Target: MPN domain-containing protein from unclassified Opitutaceae.

Target sequence: MRIYEIKLTYNLIQSGPAEALNCAAKVVAYMQGAFDAYPEQEMCYLICLNRKLKPTARIMITLGTQSASLLTPREFYRAAIAASASTVIAVHNHPSGHPGPSHADIQVTRQLRECGRILDIPLEDHIVIGTKEDDPLGLGYFSFREQGLI

Starting minibinder sequence: RKSIEQYAAIGRDQIIDRLGGPAVDSIALIPEPMPPDPQGRGQLRILVYVDAPELSDAFIRRALAEIGDDLQRRIDAN

Predicted structure:
Amino acid sequence: MRIYEIKLTYNLIQSGPAEALNCAAKVVAYMQGAFDAYPEQEMCYLICLNRKLKPTARIMITLGTQSASLLTPREFYRAAIAASASTVIAVHNHPSGHPGPSHADIQVTRQLRECGRILDIPLEDHIVIGTKEDDPLGLGYFSFREQGLI
Amino acid sequence: RKSIEQYAAIGRDQIIDRLGGPAVDSIALIPEPMPPDPQGRGQLRILVYVDAPELSDAFIRRALAEIGDDLQRRIDAN
């Protein structure tokens, strides 16, 4: 396997102190617009946080040639390490709008949690983004932490 | 206007189109301020993991250089 890098520069827009992402609702607000480029595809993001739970990077993670799918722990934590994350949050969307996790989502979340524990880069939450219209609970997202699954 | 993640998504699609989907193992799109530009500019790192022995290094480097130049012009024009 060969590894290549494209490096680009952009103007850093500072909008004042970044808010700590210490609950799922704040993460969902932070992710506004992030899925707009591919609304019909499942896309996965890694949010890197510092020790104060403030976001330092928001990384789109893709696997192979397919539309993004929920990634293996290898790709997720490779990106987290490359970005020097202290803690991490996983976020993905369901294009259907139904934010309920699949069995595969549950299994990978357990793997991400265990890997994070070993690497000392804890997984703070995993959030699935849908829409309020298609969520039976009217909330529009599912948080593994809020539902007691991590 | 467009976020840095939207430019990264354009770059991802161009990489897959130019190299061919089977050739690309994964892409990590890492917007970060490090190392900080003294003028307060951030950095977008696009890490491309290629598993395609049939593609030459020269072809890949040329394709990625052209994509990078196009992306940089788009970002600068924003």

All structures and binding outcomes described here come from computational prediction, and none is measured.

## Variant 1: V48I

With V48I, predicted binding improves relative to the parent sequence, here the starting design. V48 lies in the binder's second strand and forms a backbone hydrogen bond with target Y4. Isoleucine keeps that bond and also packs against target Y4 and I6. Its extra carbon probably reaches hydrophobic surface that valine leaves uncovered, while its β-branching still suits a strand. V48I is carried forward.

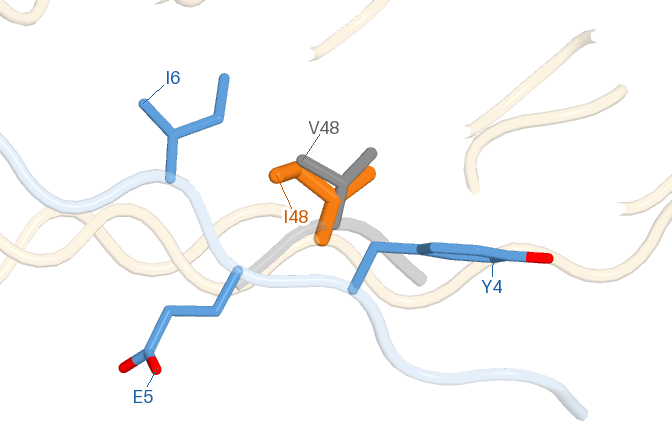
V48I beside target Y4, E5 and I6, with the old side chain in gray, the new one in orange and target residues in blue. Throughout, dashed lines are the polar contacts of just the one model drawn; the text follows the consensus of the predictions, so the two can differ.

## Variant 2: P33D+G42H

The P33D+G42H substitutions are predicted to enhance affinity for the target. In the loop after the binder's first strand, P33 only packs against target T56. Aspartate keeps that contact, adds a backbone hydrogen bond with T56, and both packs against and hydrogen-bonds to target Y30. In the second strand, H42 preserves the glycine's backbone bond with target Y10 and adds packing against Y10 and target L12. Either gain could matter, so neither substitution can be credited alone. Both are retained.

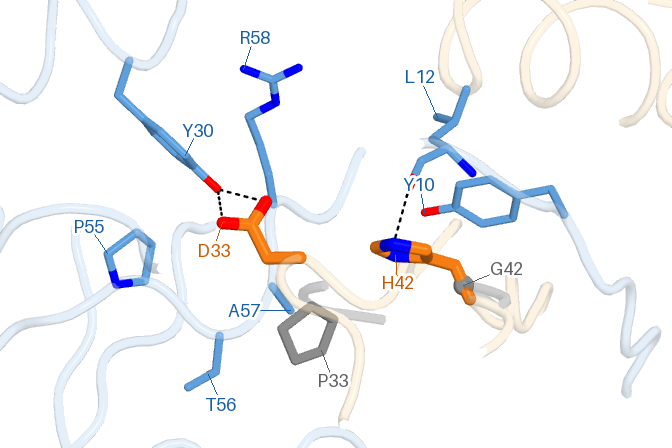
P33D+G42H with nearby target residues, including Y10, L12, Y30 and T56.

## Variant 3: A28F

For the A28F variant, binding is expected to decrease sharply relative to the parent sequence. A28, in the binder's first strand, only grazes target I59, M60 and A79. Phenylalanine packs against target I61, E75, R78 and A79, but binder E5, V24 and S26 lose their packing against target Y45, G64 and L63, respectively. The ring may be too bulky to let the surrounding binder settle. A28 is kept.

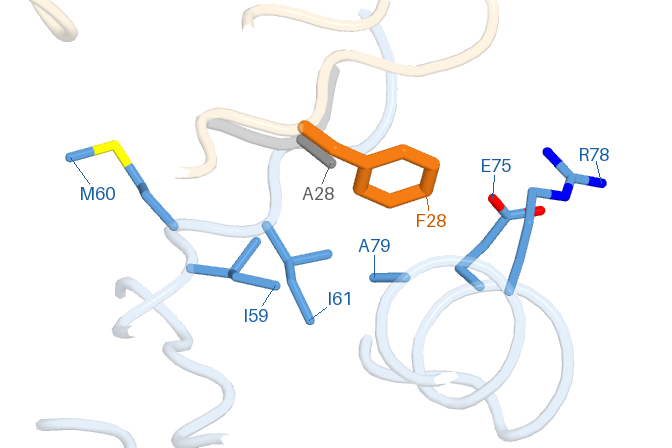
A28F among target I59, M60, I61, E75, R78 and A79.

## Variant 4: P31F

With P31F, predicted binding deteriorates severely. P31 packs against target R58 at the end of the binder's first strand, whereas the variant cannot be placed on the target with confidence. The compact, rigid proline may shape the exit from the strand in a way phenylalanine cannot, although there are no reliable new contacts to confirm this. P31 stays.

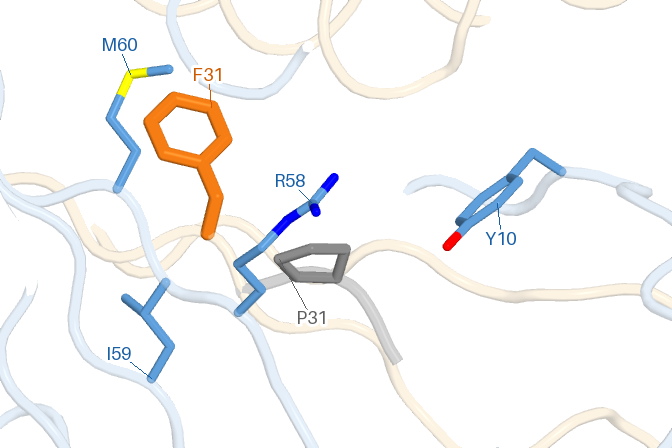
P31F laid onto the parent's pose, near target Y10, R58, I59 and M60.

## Variant 5: L64I

The L64I substitution greatly reduces modelled affinity. Both side chains pack against target Y4 and I6 from the binder's second helix, so the local contacts do not explain the result. Farther away, binder D33 loses its hydrogen bond to target Y30, and binder E5 and V24 lose packing. One possibility is that β-branched isoleucine, less suited to helices than leucine, disturbs the fold. The substitution is discarded.

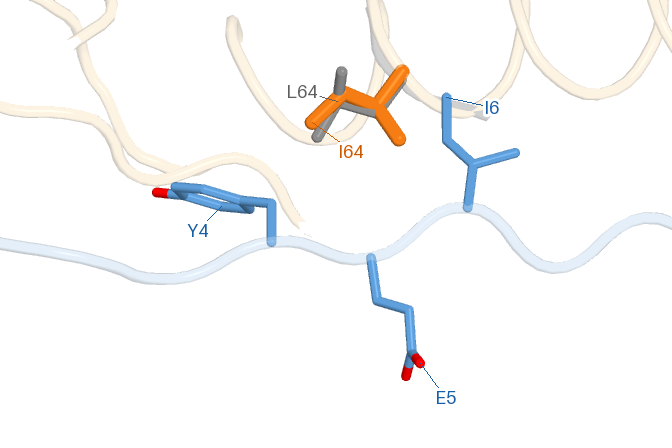
L64I beside target Y4, E5 and I6.

## Variant 6: I30V+D33R

For the I30V+D33R variant, binding is expected to fall far below that of the parent sequence. In the binder's first strand, V30 packs against target I59 just as I30 does. In the following loop, R33 makes no stable contact, giving up the aspartate's packing and hydrogen bonds with target Y30 and T56. This suggests that the long, positive side chain fits poorly, but a cost from I30V cannot be excluded. Neither substitution is kept.

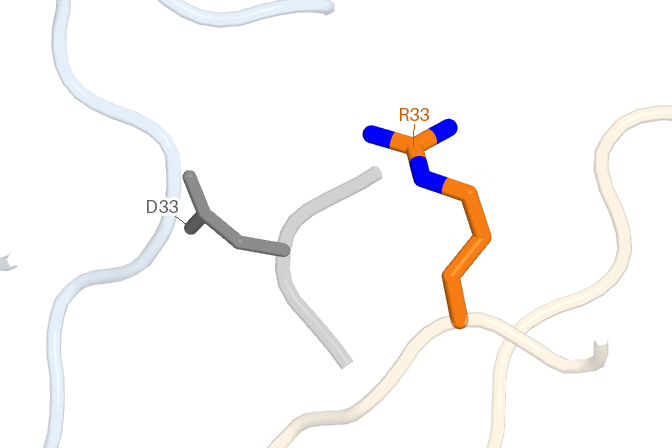
D33R with the parent binder laid onto the variant's pose, where no target residue is close enough to be drawn.

## Variant 7: I67Q

With I67Q, predicted binding worsens drastically. I67, in the binder's second helix, makes only marginal contact with target I6, yet the glutamine variant has no reliable binding orientation. So light a contact hardly accounts for the loss. The isoleucine may instead support the binder's hydrophobic core, where a polar amide would be unfavorable. I67 is retained.

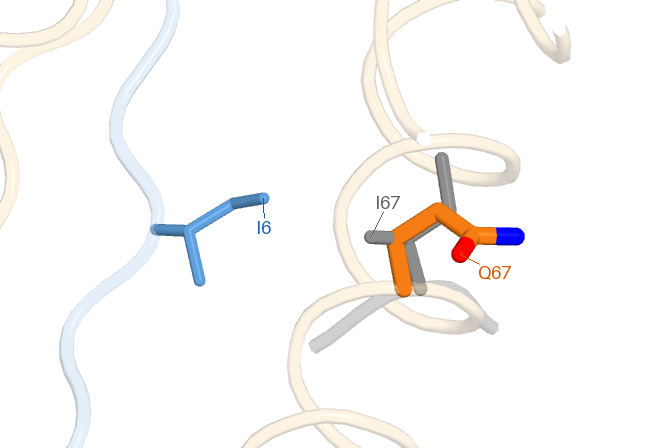
I67Q laid onto the parent's pose, near target I6.

## Variant 8: E32P

The E32P substitution is predicted to reduce affinity substantially. The backbone of binder loop residue E32 hydrogen-bonds to target Y10, whereas proline makes no persistent contact. Binder E5, V24 and S26 also lose packing. Proline restricts backbone angles and, directly after P31, may force the loop into an unsuitable shape. The parent sequence is unchanged.

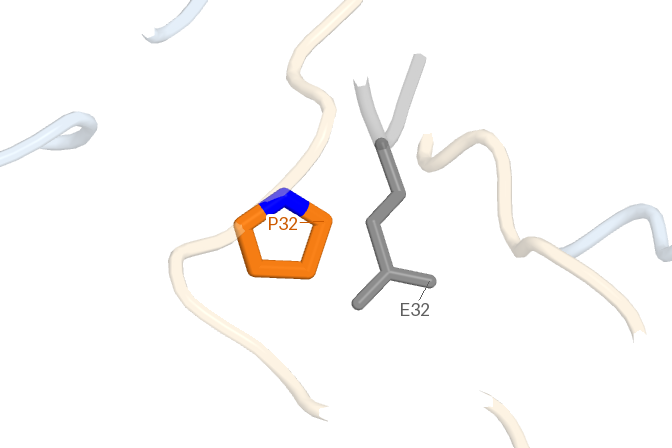
E32P with the parent binder laid onto the variant's pose, where no target residue is close enough to be drawn.

## Variant 9: H42P

For the H42P variant, binding is expected to drop steeply. H42, in the binder's second strand, pairs with the backbone of target Y10 and packs against target Y10 and L12. With proline, the prediction finds no dependable placement. Glycine and histidine both support the backbone pairing, which proline, lacking an amide hydrogen, probably disrupts. H42 stays.

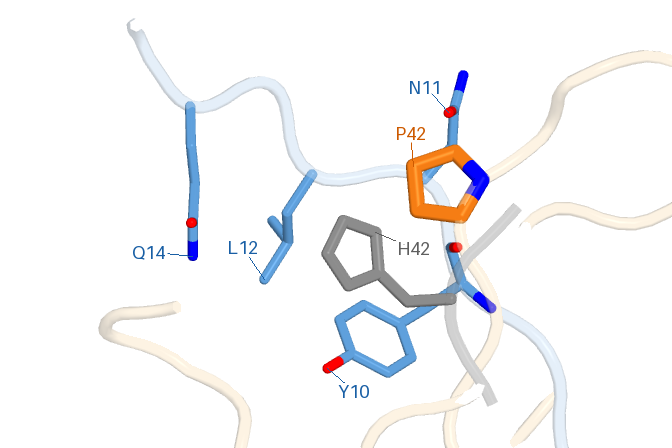
H42P laid onto the parent's pose, near target Y10, N11, L12 and Q14.

## Variant 10: Q43E

With Q43E, predicted binding improves over the parent sequence. Q43, in the binder's second strand, lightly touches target L8 and Y10, and glutamate also brushes target K7. A negative charge near that lysine is plausibly favorable, although no salt bridge appears. Elsewhere, the backbone bond with target G64 shifts from binder D25 to V24. Q43E is carried forward.

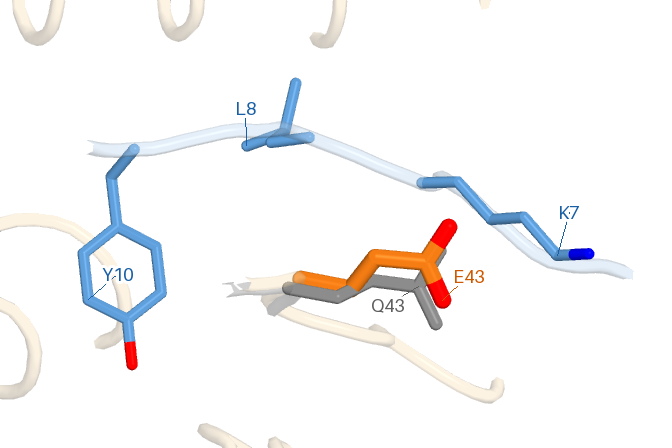
Q43E beside target K7, L8 and Y10.

## Variant 11: A28F

The A28F substitution, now in the parent containing E43, again greatly reduces predicted affinity. The ring replaces alanine's light contacts with packing against target I61, R78 and A79. Binder R12 trades its hydrogen bond to target T62 for one to target Q41, and binder R45 loses its bond to the backbone of target A82. The disturbed contacts differ from those in variant 3, but both results are consistent with crowding at position 28. Alanine is kept.

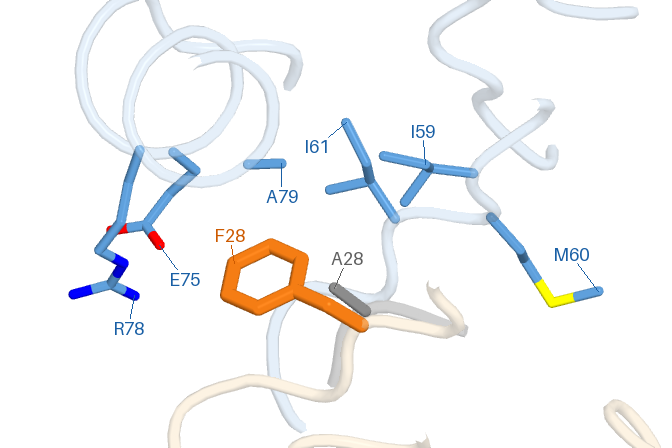
A28F in the E43 background, among target I59, M60, I61, E75, R78 and A79.

## Variant 12: E32P

When E32P is applied to this same parent, binding is expected to decrease markedly. Here binder E32 only skims target Y10 and T56. Proline packs against Y10, and binder P31 and P36 gain packing, but binder V24 loses its packing against target G64 and binder R45 its bond to target A82. This parent has no hydrogen bond from E32 to lose, so an altered loop shape better fits both E32P results. The substitution is discarded.

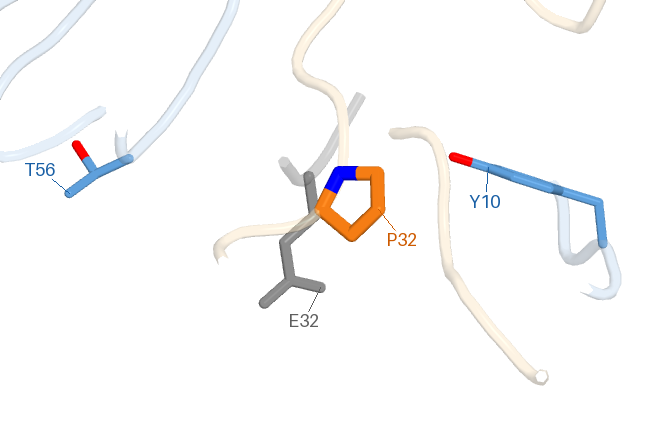
E32P in the E43 background, near target Y10 and T56.

## Variant 13: L29F

With L29F, predicted binding strengthens. Both leucine and phenylalanine pair with the backbone of target M60 from the binder's first strand and pack against that residue. Binder R12 also shifts from target T62 toward target Y38 and Q41. The contacts at position 29 do not distinguish the two side chains, but an aromatic ring may cover the methionine better. Neighboring strand residues point in opposite directions, which could explain why a ring suits position 29 and not 28. L29F is carried forward.

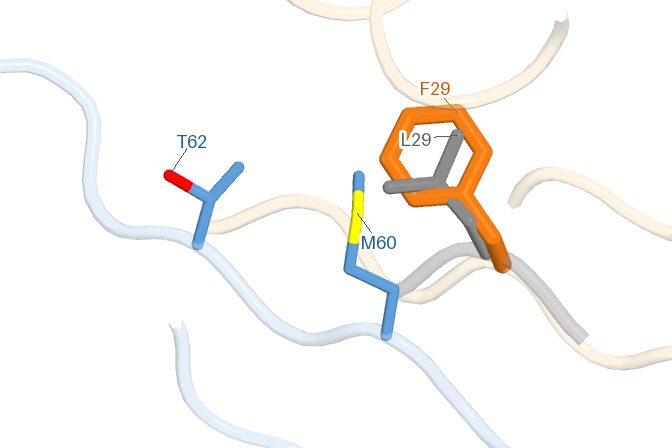
L29F beside target M60 and T62.

## Variant 14: D25V

The D25V substitution is predicted to weaken affinity greatly. At the start of the binder's first strand, D25 packs against target M1 and forms salt bridges with target R74 and R78, despite the like charge of target E75 nearby. Valine loses all of these and only grazes target G64, while binder V24 loses its backbone bond and packing with G64. Attraction to the arginines apparently outweighs repulsion from the glutamate and helps anchor this end of the strand. D25 is retained.

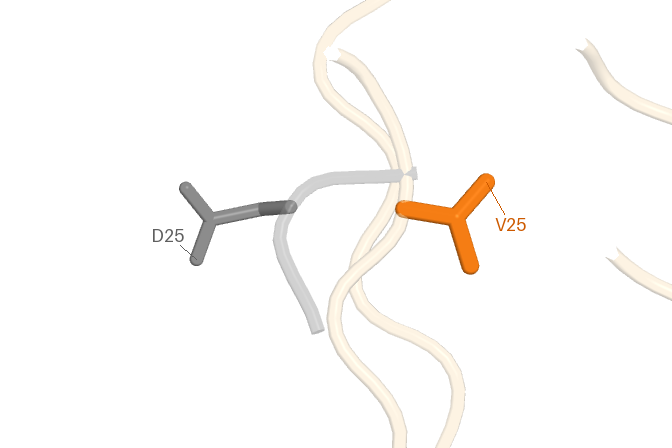
D25V with the parent binder laid onto the variant's pose, where no target residue is close enough to be drawn.

## Variant 15: R12H

For the R12H variant, binding is expected to increase relative to the parent sequence. From the binder's first helix, R12 packs against target Y38 and T62 and hydrogen-bonds to target Q41. Histidine both packs against and hydrogen-bonds to T62. Binder E5 gains packing against target M60, while binder I27 loses its packing against T62. The shorter, less flexible side chain may suit the threonine better than arginine, whose partners vary between models. R12H is carried forward.

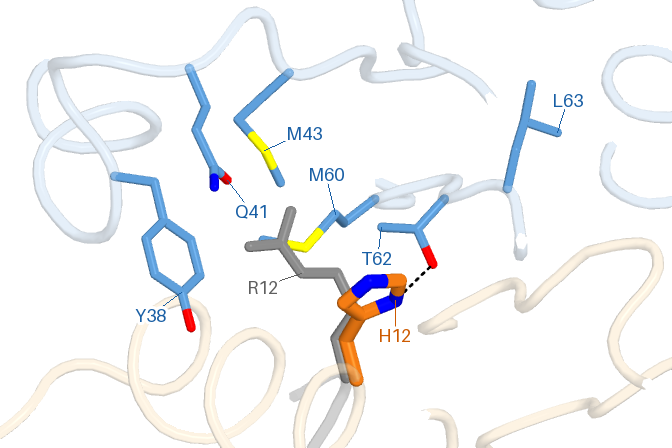
R12H with nearby target residues, including Y38, Q41, M60 and T62.

## Variant 16: A28L+P53Q

With A28L+P53Q, predicted binding deteriorates sharply. L28 packs against target A79, which alanine only grazes. In the loop after the binder's second strand, Q53 loses the proline's faint contact with target R2. Binder I16 and V24 both lose their contacts with target G64. The result agrees with the crowding inferred for A28F, but removing the loop proline may also contribute. Neither substitution is kept.

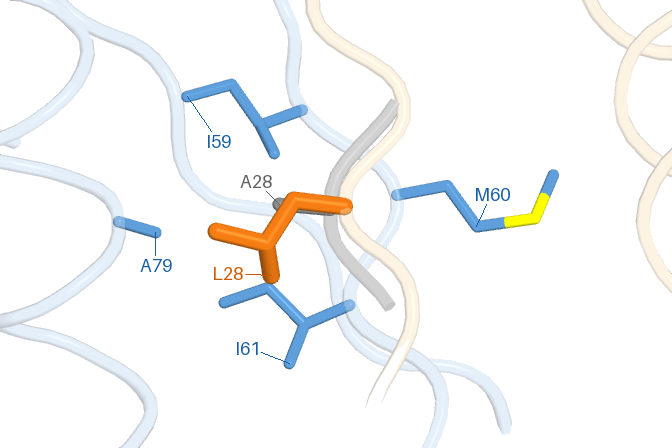
A28L beside target I59, M60, I61 and A79.

## Variant 17: D33Y

The D33Y substitution causes a large loss of modelled affinity. In this parent, binder loop residue D33 packs against target T56 without its earlier hydrogen bonds. The tyrosine variant yields no trustworthy arrangement of the complex. Proline and aspartate are both accommodated here, whereas the variants carrying arginine or tyrosine fare poorly, suggesting a preference for compact side chains. D33 stays.

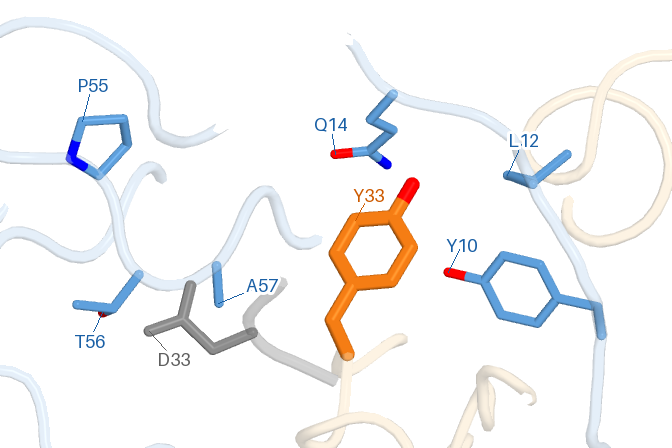
D33Y laid onto the parent's pose, near target residues including Y10, L12, P55 and T56.

## Variant 18: A9S

For the A9S variant, binding is expected to stay about level with the parent sequence. A9, in the binder's first helix, packs against target Y38 and hydrogen-bonds to it through the backbone. Serine keeps the packing but not the bond. Either small residue appears to fit, and the hydroxyl brings no evident benefit. A9 is retained.

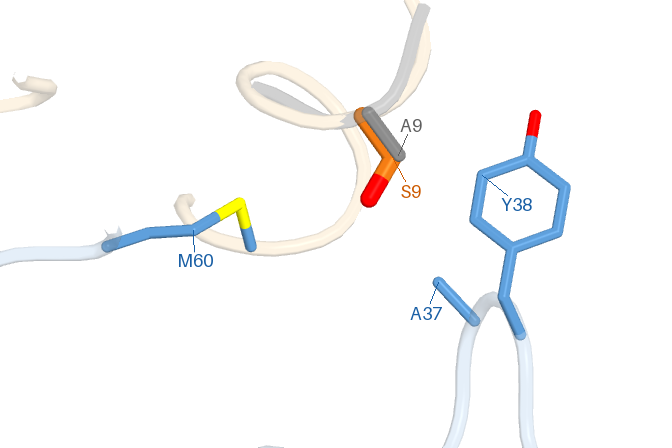
A9S beside target A37, Y38 and M60.

## Variant 19: I46V

With I46V, predicted binding is essentially unchanged. Both β-branched residues pair with the backbone of target I6 from the binder's second strand and pack against it. Binder D33 loses its packing against target T56 at no apparent cost. In contrast to position 48, isoleucine's extra carbon seems dispensable here. The parent keeps I46.

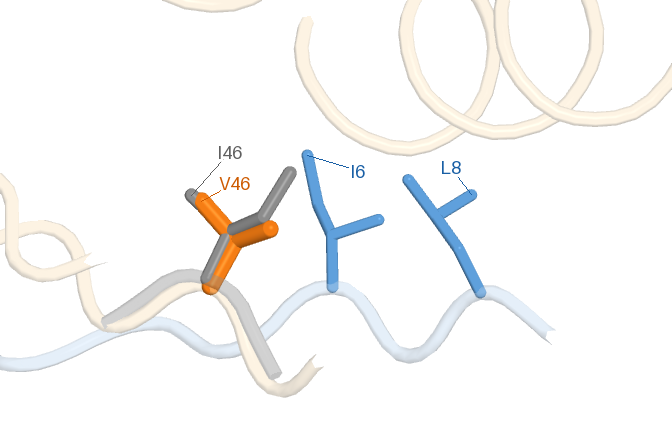
I46V beside target I6 and L8.

## Final design

The best design is variant 15, which carries R12H+L29F+P33D+G42H+Q43E+V48I. It is predicted to bind far better than the starting design, with a confidently modelled interface.

Final sequence: RKSIEQYAAIGHDQIIDRLGGPAVDSIAFIPEDMPPDPQGRHELRILIYVDAPELSDAFIRRALAEIGDDLQRRIDAN

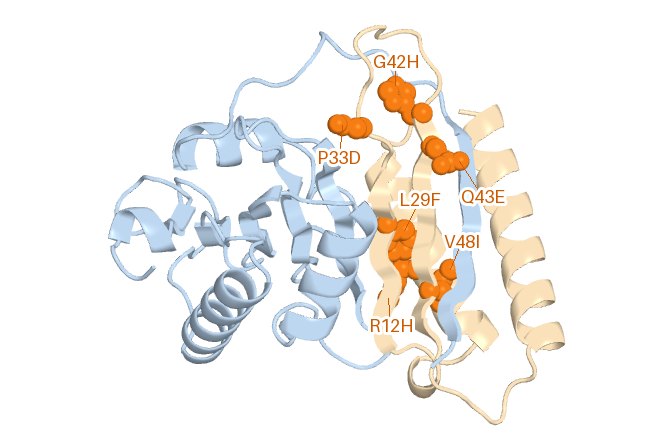
The final complex, with the target in pale blue, the binder in pale orange and the side chains that differ from the start as orange spheres.

## What the predictions favor

The predictions favor a binder that pairs with two target strands. Binder H42, L44, I46, I48 and V50 follow the backbone of target Y10, L8, I6, Y4 and R2, respectively, while binder V24, I27 and F29 pair with target G64, T62 and M60. Hydrophobic side chains cover target Y4, I6, L8 and Y10, supported by I60, L64, L71 and I75 in the binder's second helix. Isoleucine is preferred to valine at binder position 48, either serves at 46, and phenylalanine is preferred to leucine at 29.

Among polar residues, the models favor aspartate at binder position 25 facing target R74 and R78, glutamate at 43 near target K7, and histidine at 12 against target T62. The salt bridges from binder E5 to target R58 and from binder R45 to target E5 are present in both the starting and final designs but are not tested directly. Compact residues suit binder positions 9, 28 and 33, with D33 and H42 supported as a pair.

The predictions argue against bulky side chains at binder positions 28, 31 and 33, proline at 32 or 42, and an uncharged valine at 25. They also disfavor isoleucine at 64 and glutamine at 67, possibly because these disturb the binder's own fold. New contacts at a substituted position are no guarantee of better predicted binding, particularly when established contacts elsewhere give way.